# Mutational analysis of a minibinder against riboflavin kinase

The target was riboflavin kinase.

Target sequence: MRHLPYFCRGQVVRGFGRGSKQLGIPTANFPEQVVDNLPADVSTGIYYGWASVGNGDVHKMVVSIGWNPYYKNTKKSMETHIMHTFKEDFYGEILNVAIVGYLRPEKNFDSLESLISAIQADIEEAKKRLDLPEHLKFKEDNFFQVPKNKIMNGH

Starting binder sequence: DIEEAFFSAFRSLSSGGQERFLLDLIDIANNLDPDDDDFTREDVRKIIKSNDKDAVEDFLRRILKRLFKHGPNWSVLSEIFDALDDAQEEDQ

Computed backbone of the complex, before any changes:
């Protein structure tokens, strides 16, 4: 993908959503402005990479880039799942994300069970791919070493 | 089992809560594919009026199948569960 690695950060406007917690894949959301900065030709689909909250540790993550259900074809959505169990929600904290790989396009599913199974398989595949040297190197990228006491648009 | 928890939560809603939830799902489906009219708001009212709990649940399964056939994966799923939580809160 010609836009990868892609770095973004922003203040979390929706931490672990109630629905995504029930699924066992809690997600966090960026402000609309951060999502709007995605290049127009970034494909929808499932991506993987690295994430941190504030100055915390860098964790593996999976992100779903899709179309916003209420603004189809005009606004994208990002749903980020960080592969770490946080003790508390982090509304208002800075979410730092490095998208380093593309996993698959969005698929059609016949049931809730098949959709959930596919998401769980995506998480496991992302974990595996993030251990490859070409992706693992971004865990230590200077992007994650910059002080995060102010919001930095687009980067 | 996430699927069983989802259906258990739906079954625990009042008929009014189930109706509100299903109407929210129709709204999501219409945003995903506005030209597909297999499910209407009147269909929801009819099935809820029937008082047939198996028919109501079968209707939910059909809407879910439509939602997952043509839409984004994670955003649609998150919206569905948020709608379920909203219906539970409104039942209180």
């Amino acid at each position: 993908m010609r836009h990868l690695p892609y770095f973004c950060r922003g203040q979390v406007v929706r931490g672990f959503g109630r629905g995504s917690k029930q699924l066992g894949i809690p997600t966090a959301n960026f402000p609309e402005q951060v999502v709007d900065n995605l290049p127009a030709d970034v494909s929808t689909g499932i991506y993987y990479g690295w994430a941190s909250v504030g100055n915390g540790d860098v964790h593996k993550m999976v992100v779903s880039i899709g179309w916003n259900p209420y603004y189809k074809n005009t606004k994208k959505s990002m749903e980020t799942h960080i592969m770490h169990t946080f003790k508390e929600d982090f509304y208002g904290e800075i979410l730092n994300v490095a998208i380093v790989g593309y996993l698959r396009p969005e698929k059609n599913f016949d049931s809730l069970e098949s959709l959930i199974s596919a998401i769980q398989a995506d998480i496991e595949e992302a974990k595996k791919r993030l251990d490859l040297p070409e992706h693992l190197k971004f865990k230590e990228d200077n992007f994650f070493q910059v002080p995060k006491n102010k919001i930095m648009n687009g980067h | 089992d996430i699927e069983e928890a989802f259906f258990s939560a739906f079954r625990s809603l009042s008929s009014g809560g189930q109706e509100r939830f299903l109407l929210d799902l129709i709204d999501i489906a219409n945003n995903l594919d506005p030209d597909d009219d297999d499910f209407t708001r009147e269909d929801v009212r009819k099935i809820i009026k029937s008082n047939d709990k198996d028919a109501v649940e079968d209707f939910l399964r059909r809407i879910l199948k439509r939602l997952f056939k043509h839409g984004p994966n994670w955003s649609v799923l998150s919206e569905i569960f948020d709608a379920l939580d909203d219906a539970q809160e409104e039942d209180q």

All structures and effects were derived from computed predictions rather than measurements.

## 1. I2M and K69L

The predicted effect of I2M and K69L on target engagement was a reduction relative to the template, the best design so far. In helix 1, Met2 kept the contacts of Ile2 with target Leu23 and Ile116 and added Ile25 and Gln120. At loop position 69, leucine lost a backbone hydrogen bond to target Asn108. The added packing brought no net benefit, although neither mutation could be blamed alone.

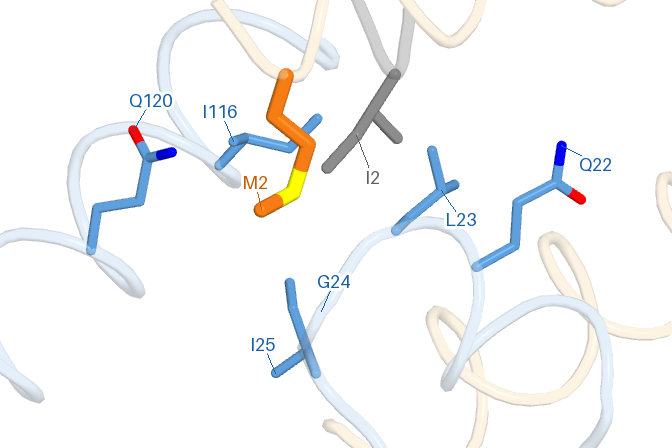
I2M near target Leu23, Ile25, Ile116 and Gln120, with the old side chain gray, the new one orange and target residues blue. Throughout, dashed lines are the polar contacts of just the one model drawn; the text counts only contacts that most of the models share.

## 2. N31P

N31P was expected to weaken binding. Asn31, in helix 2, had rested against target Pro69 and Tyr70, whereas proline only grazed Pro69. Binder Ser75 also lost its hydrogen bond to target Ser77. Proline lacks a backbone amide hydrogen and may have disturbed the helix facing this target loop.

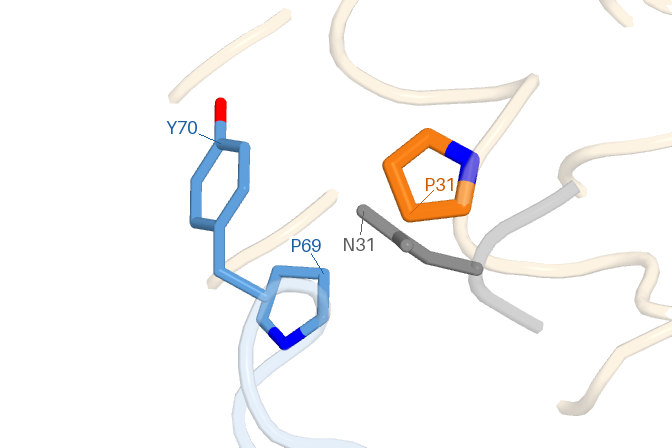
N31P beside target Pro69 and Tyr70.

## 3. E3R and E79R

The mutant carrying E3R and E79R was predicted to associate less readily than the template. Glu3, in helix 1, had lain against target Leu112 and Glu113 and hydrogen-bonded to the Glu113 backbone. Arginine kept only a marginal contact with Leu112. In helix 5, Arg79 added target Pro69 to the existing Tyr70 contact. The loss at position 3 was a plausible cause, but the two charge reversals were not separated.

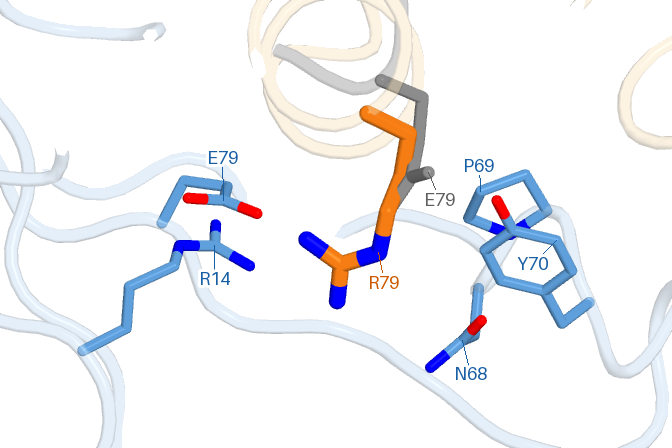
E79R with target Arg14, Pro69 and Tyr70.

## 4. K69L and E79L

When K69L and E79L were introduced, predicted binding stayed about the same, and the template was retained. Binder Leu69 kept the backbone hydrogen bond to target Asn108 this time, while Leu79 shifted from target Tyr70 to Pro69. Neither original charge appeared essential in this setting, unless the two effects cancelled.

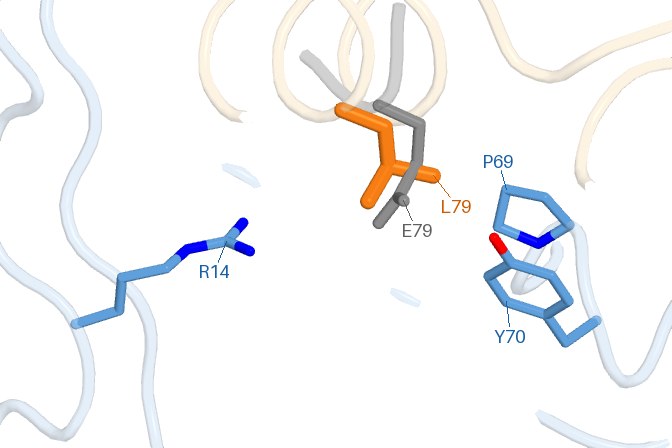
E79L with target Arg14, Pro69 and Tyr70.

## 5. F81I

F81I reduced modelled target engagement. Like Phe81, the isoleucine in helix 5 touched target Gly19 and Leu23, and it also reached Ser20. Elsewhere, however, binder Glu3 and Phe68 lost their hydrogen bonds to the backbones of target Glu113 and Phe109. Exchanging a flat ring for a β-branched side chain may have altered how the whole binder sat.

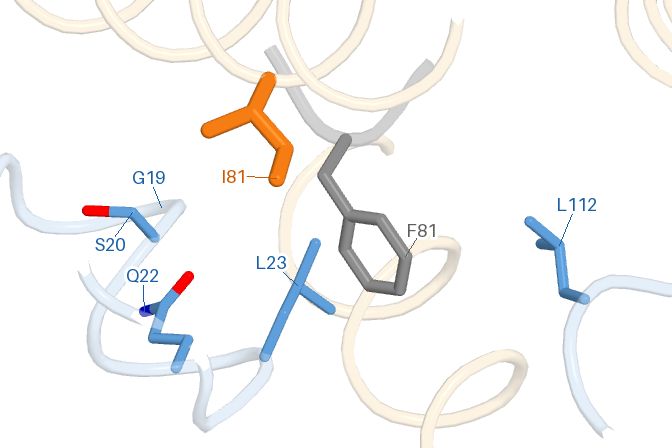
F81I among target Gly19, Ser20, Gln22 and Leu23.

## 6. W74F

W74F was expected to leave binding essentially as it was, and it was not adopted. Trp74, in helix 5, occupied a pocket formed by target Thr27, Ile46, Val62, Ser64, Glu79, His81 and Ile119. Phenylalanine kept all of these except Ile46 and gained Ile25. The pocket therefore seemed to accept either aromatic ring.

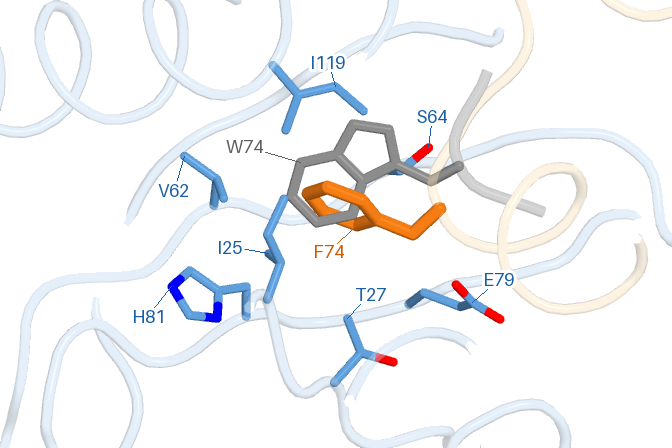
W74F among target Ile25, Thr27, Val62, Ser64, Glu79, His81 and Ile119.

## 7. E3K

The E3K mutant was predicted to associate less readily than the template. Lysine still touched target Glu113 but lost the hydrogen bond to its backbone and the contact with Leu112. Relieving the apparent repulsion between two glutamates thus did not help. These target residues begin a helix, where exposed backbone amides probably suit a carboxylate, consistent with the E3R result.

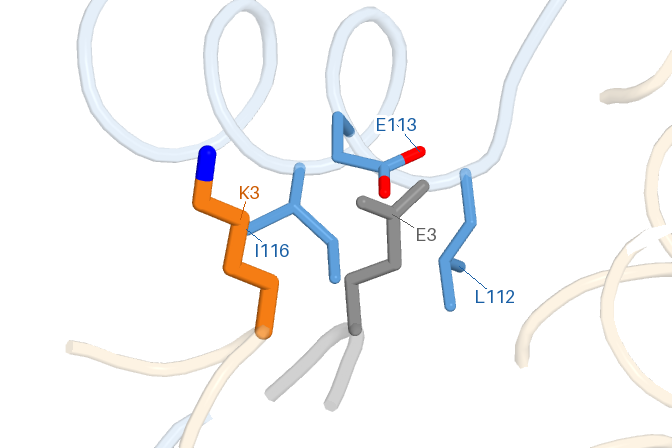
E3K near target Leu112, Glu113 and Ile116.

## 8. K65M and H70Y

With K65M and H70Y in the binder, modelled binding weakened. Met65, in helix 4, stayed against target Asp110 but lacked the complementary charge of lysine. In the following loop, His70 had brushed target Asn108, whereas tyrosine found no stable partner. Binder Ser75 again lost its bond to target Ser77. The lost charge may have mattered, although it was not tested alone.

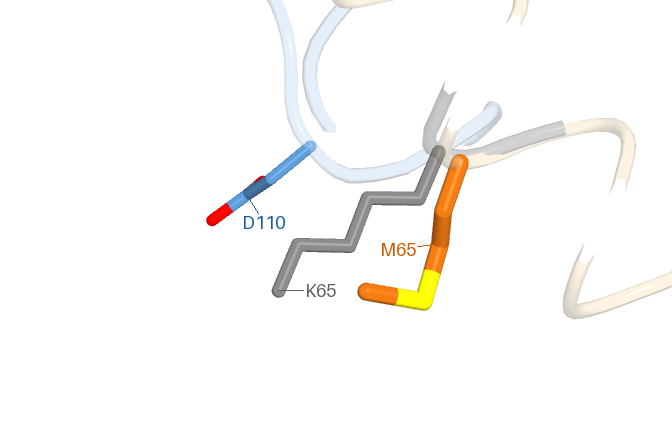
K65M beside target Asp110.

## 9. K69Q and S75A

K69Q and S75A improved predicted engagement, and this mutant became the template. Binder Gln69 lost the backbone bond to target Asn108. In helix 5, Ala75 gave up the serine's hydrogen bond to target Ser77 but kept Pro69 and gained target Glu79. Nearby, binder Pro72 settled against target Phe109 and Leu115, and Asn73 bonded to the backbone of target Trp67. Alanine favors helices and may have helped seat this segment, but the credit belonged to the pair.

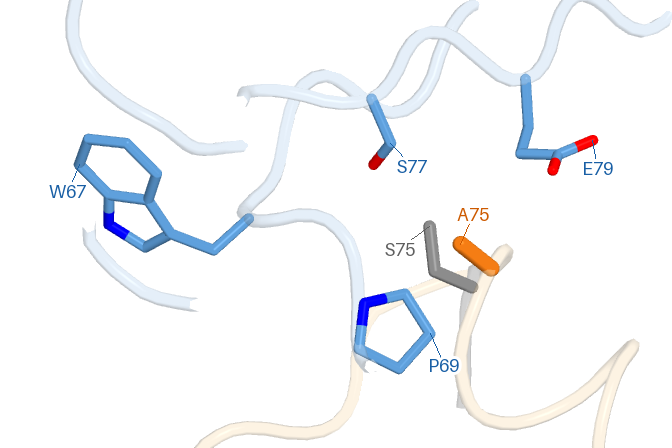
S75A with target Trp67, Pro69, Ser77 and Glu79.

## 10. P72G

P72G was expected to improve binding and was carried forward. In the loop before helix 5, it exchanged the proline's packing on target Phe109 and Leu115 for a main-chain hydrogen bond with Lys107. Some contacts disappeared elsewhere, including that of binder Glu3 with target Leu112. Glycine's conformational freedom probably let the binder loop fit the target backbone more closely.

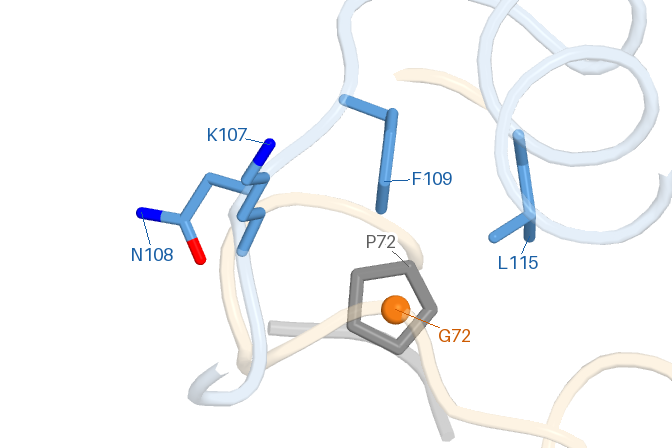
P72G near target Lys107, Asn108, Phe109 and Leu115.

## 11. G72I and A75T

The mutant with G72I and A75T was predicted to associate far less readily than the template. Ile72 touched target Leu115 and moved its main-chain bond from Lys107 to Phe109, while binder Phe68 lost its own bond to Phe109. Thr75, like the alanine in this template, made only glancing contacts. Binder Glu3 and Lys65 lost their packing on target Glu113 and Asp110. Either β-branched residue, or both, may have displaced the binder.

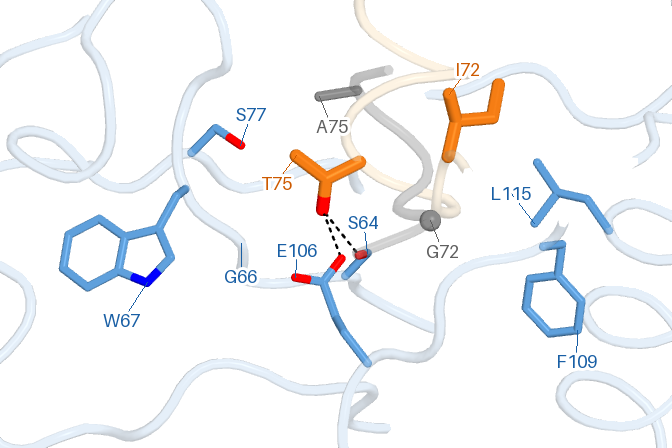
G72I and A75T with target Trp67, Ser77, Glu106, Phe109 and Leu115.

## 12. F68D

When F68D was introduced, predicted binding weakened greatly. Phe68, in helix 4, had packed against target Phe109, Ser111, Leu112 and Leu115 and formed a main-chain bond with Phe109. Aspartate gained hydrogen bonds to the Ser111 and Leu112 backbones but lost the Phe109 bond and its packing on both leucines. The new polar contacts apparently could not repay the cost of putting a charge on this hydrophobic patch.

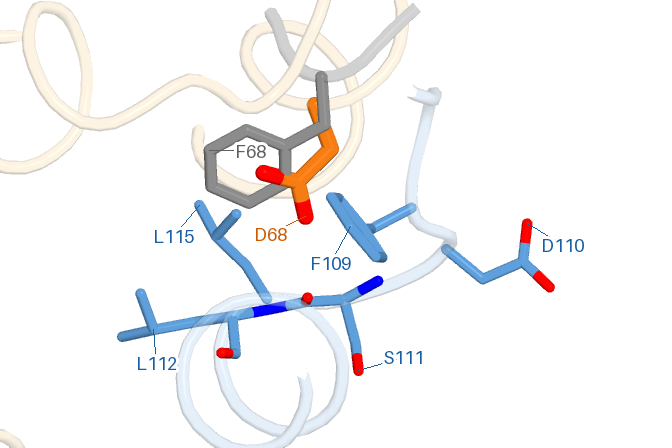
F68D among target Phe109, Ser111, Leu112 and Leu115.

## 13. I2P and D85E

I2P and D85E increased modelled engagement, and both entered the template. Pro2 kept target Ile116 but released Leu23. In helix 5, Glu85 preserved the aspartate's packing and salt bridge with target Arg18. Binder Asn31 gained a hydrogen bond to the backbone of target Pro69, and Ala75 packed against target Pro69 and Glu79. Proline is well tolerated at the start of a helix, and glutamate favors helices more than aspartate does, so either could have contributed.

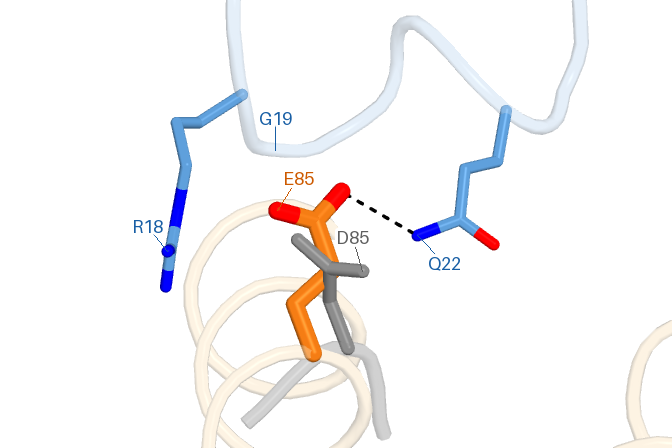
D85E near target Arg18, Gly19 and Gln22.

## 14. E3N and G71Y

E3N and G71Y were together expected to weaken binding. Asn3 kept the bond to the backbone of target Glu113 but lost the charge and the Leu112 contact. At loop position 71, glycine had only skimmed target Glu106, whereas tyrosine reached target Trp67, Pro69 and Asn73. Meanwhile, binder Gly72 and Asn73 lost hydrogen bonds to target Glu106 and Lys107. Loss of the carboxylate or rearrangement of the loop could each have explained the result.

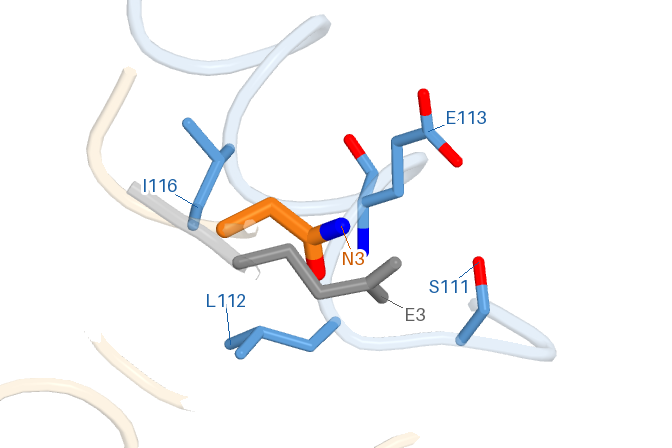
E3N near target Ser111, Leu112, Glu113 and Ile116.

## 15. I28L and K46R

The mutant with I28L and K46R was predicted to associate about as readily as the template, which was kept. In helix 2, Leu28 added target Pro69 to the isoleucine's contact with Tyr70. Position 46, in helix 3, made no lasting target contact with either residue. Binder Glu79 lost a salt bridge to target Arg14, possibly offsetting the added packing.

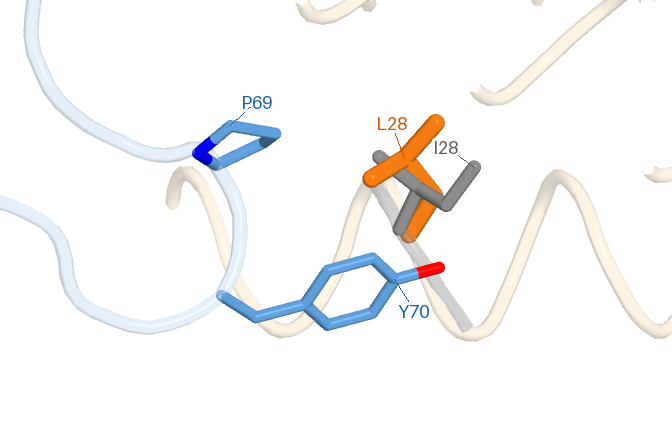
I28L beside target Pro69 and Tyr70.

## 16. F6L and A75G

With F6L and A75G introduced, modelled binding weakened sharply, and both were discarded. Leu6, in helix 1, still touched target Leu112, but neighboring Glu3 lost its packing and hydrogen bond with target Glu113. Gly75 scarcely reached target Pro69 and Glu79, against which alanine had packed. Glycine may have loosened helix 5, or the smaller leucine may have shifted helix 1.

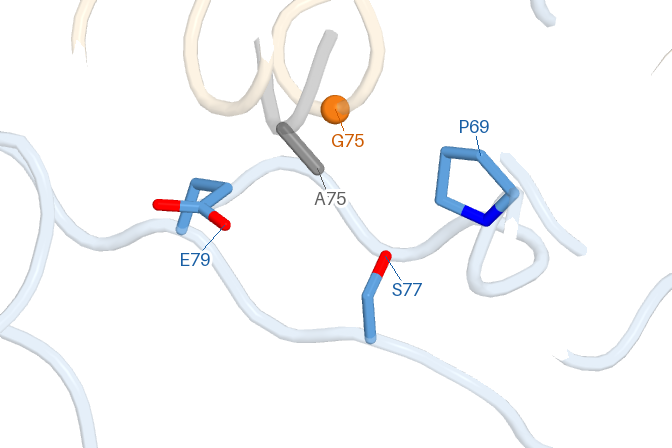
A75G with target Pro69, Ser77 and Glu79.

## The final design and the preferences of the target

The best design carried I2P, K69Q, P72G, S75A and D85E. It was predicted to bind far better than the starting design, with a confidently modelled interface.

Final binder sequence: DPEEAFFSAFRSLSSGGQERFLLDLIDIANNLDPDDDDFTREDVRKIIKSNDKDAVEDFLRRILKRLFQHGGNWAVLSEIFDALEDAQEEDQ

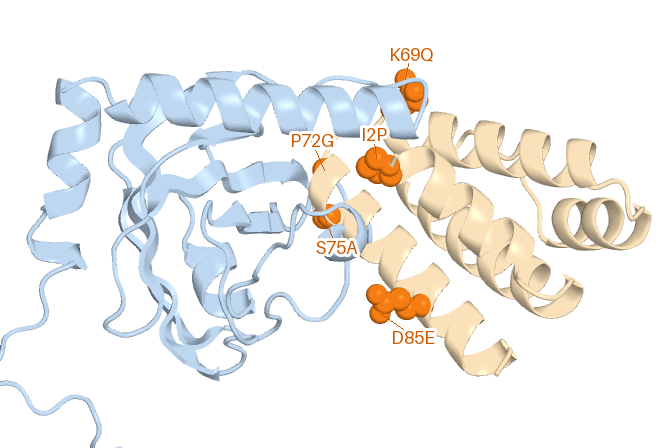
The final complex, with the target pale blue, the binder pale orange and side chains differing from the start shown as orange spheres.

The predictions favored an interface built on aromatic binder residues. Phe68 covered the hydrophobic patch of target Phe109, Leu112 and Leu115, where aspartate was very costly. Position 74 filled the pocket around target Val62, His81 and Ile119 about equally well with tryptophan or phenylalanine. Against target Gly19 and Leu23, Phe81 was preferred to isoleucine.

Between these anchors, the predictions favored small residues: glycine at binder position 72, whose backbone bonded to the target loop around Glu106 and Lys107, and alanine at 75, against target Pro69 and Glu79. The evidence for alanine came only from paired mutations, as did that for Pro2, Gln69 and Glu85.

At the edges, glutamate was favored at binder position 3, against the backbone of target Glu113, despite the like charge. Binder Glu79, Asp82, Glu85 and Asp86 formed modelled salt bridges with target Arg14 or Arg18, and Lys65 lay against target Asp110, although none of these charges was tested alone.

The predictions argued against aspartate at 68, a positive charge at 3 and proline at 31. Less directly, they disfavored a β-branched residue at 72 or 75, tyrosine at 71 and glycine at 75. Extra contacts alone were a poor guide, since several mutants gained them while losing existing backbone hydrogen bonds and were predicted to bind more weakly.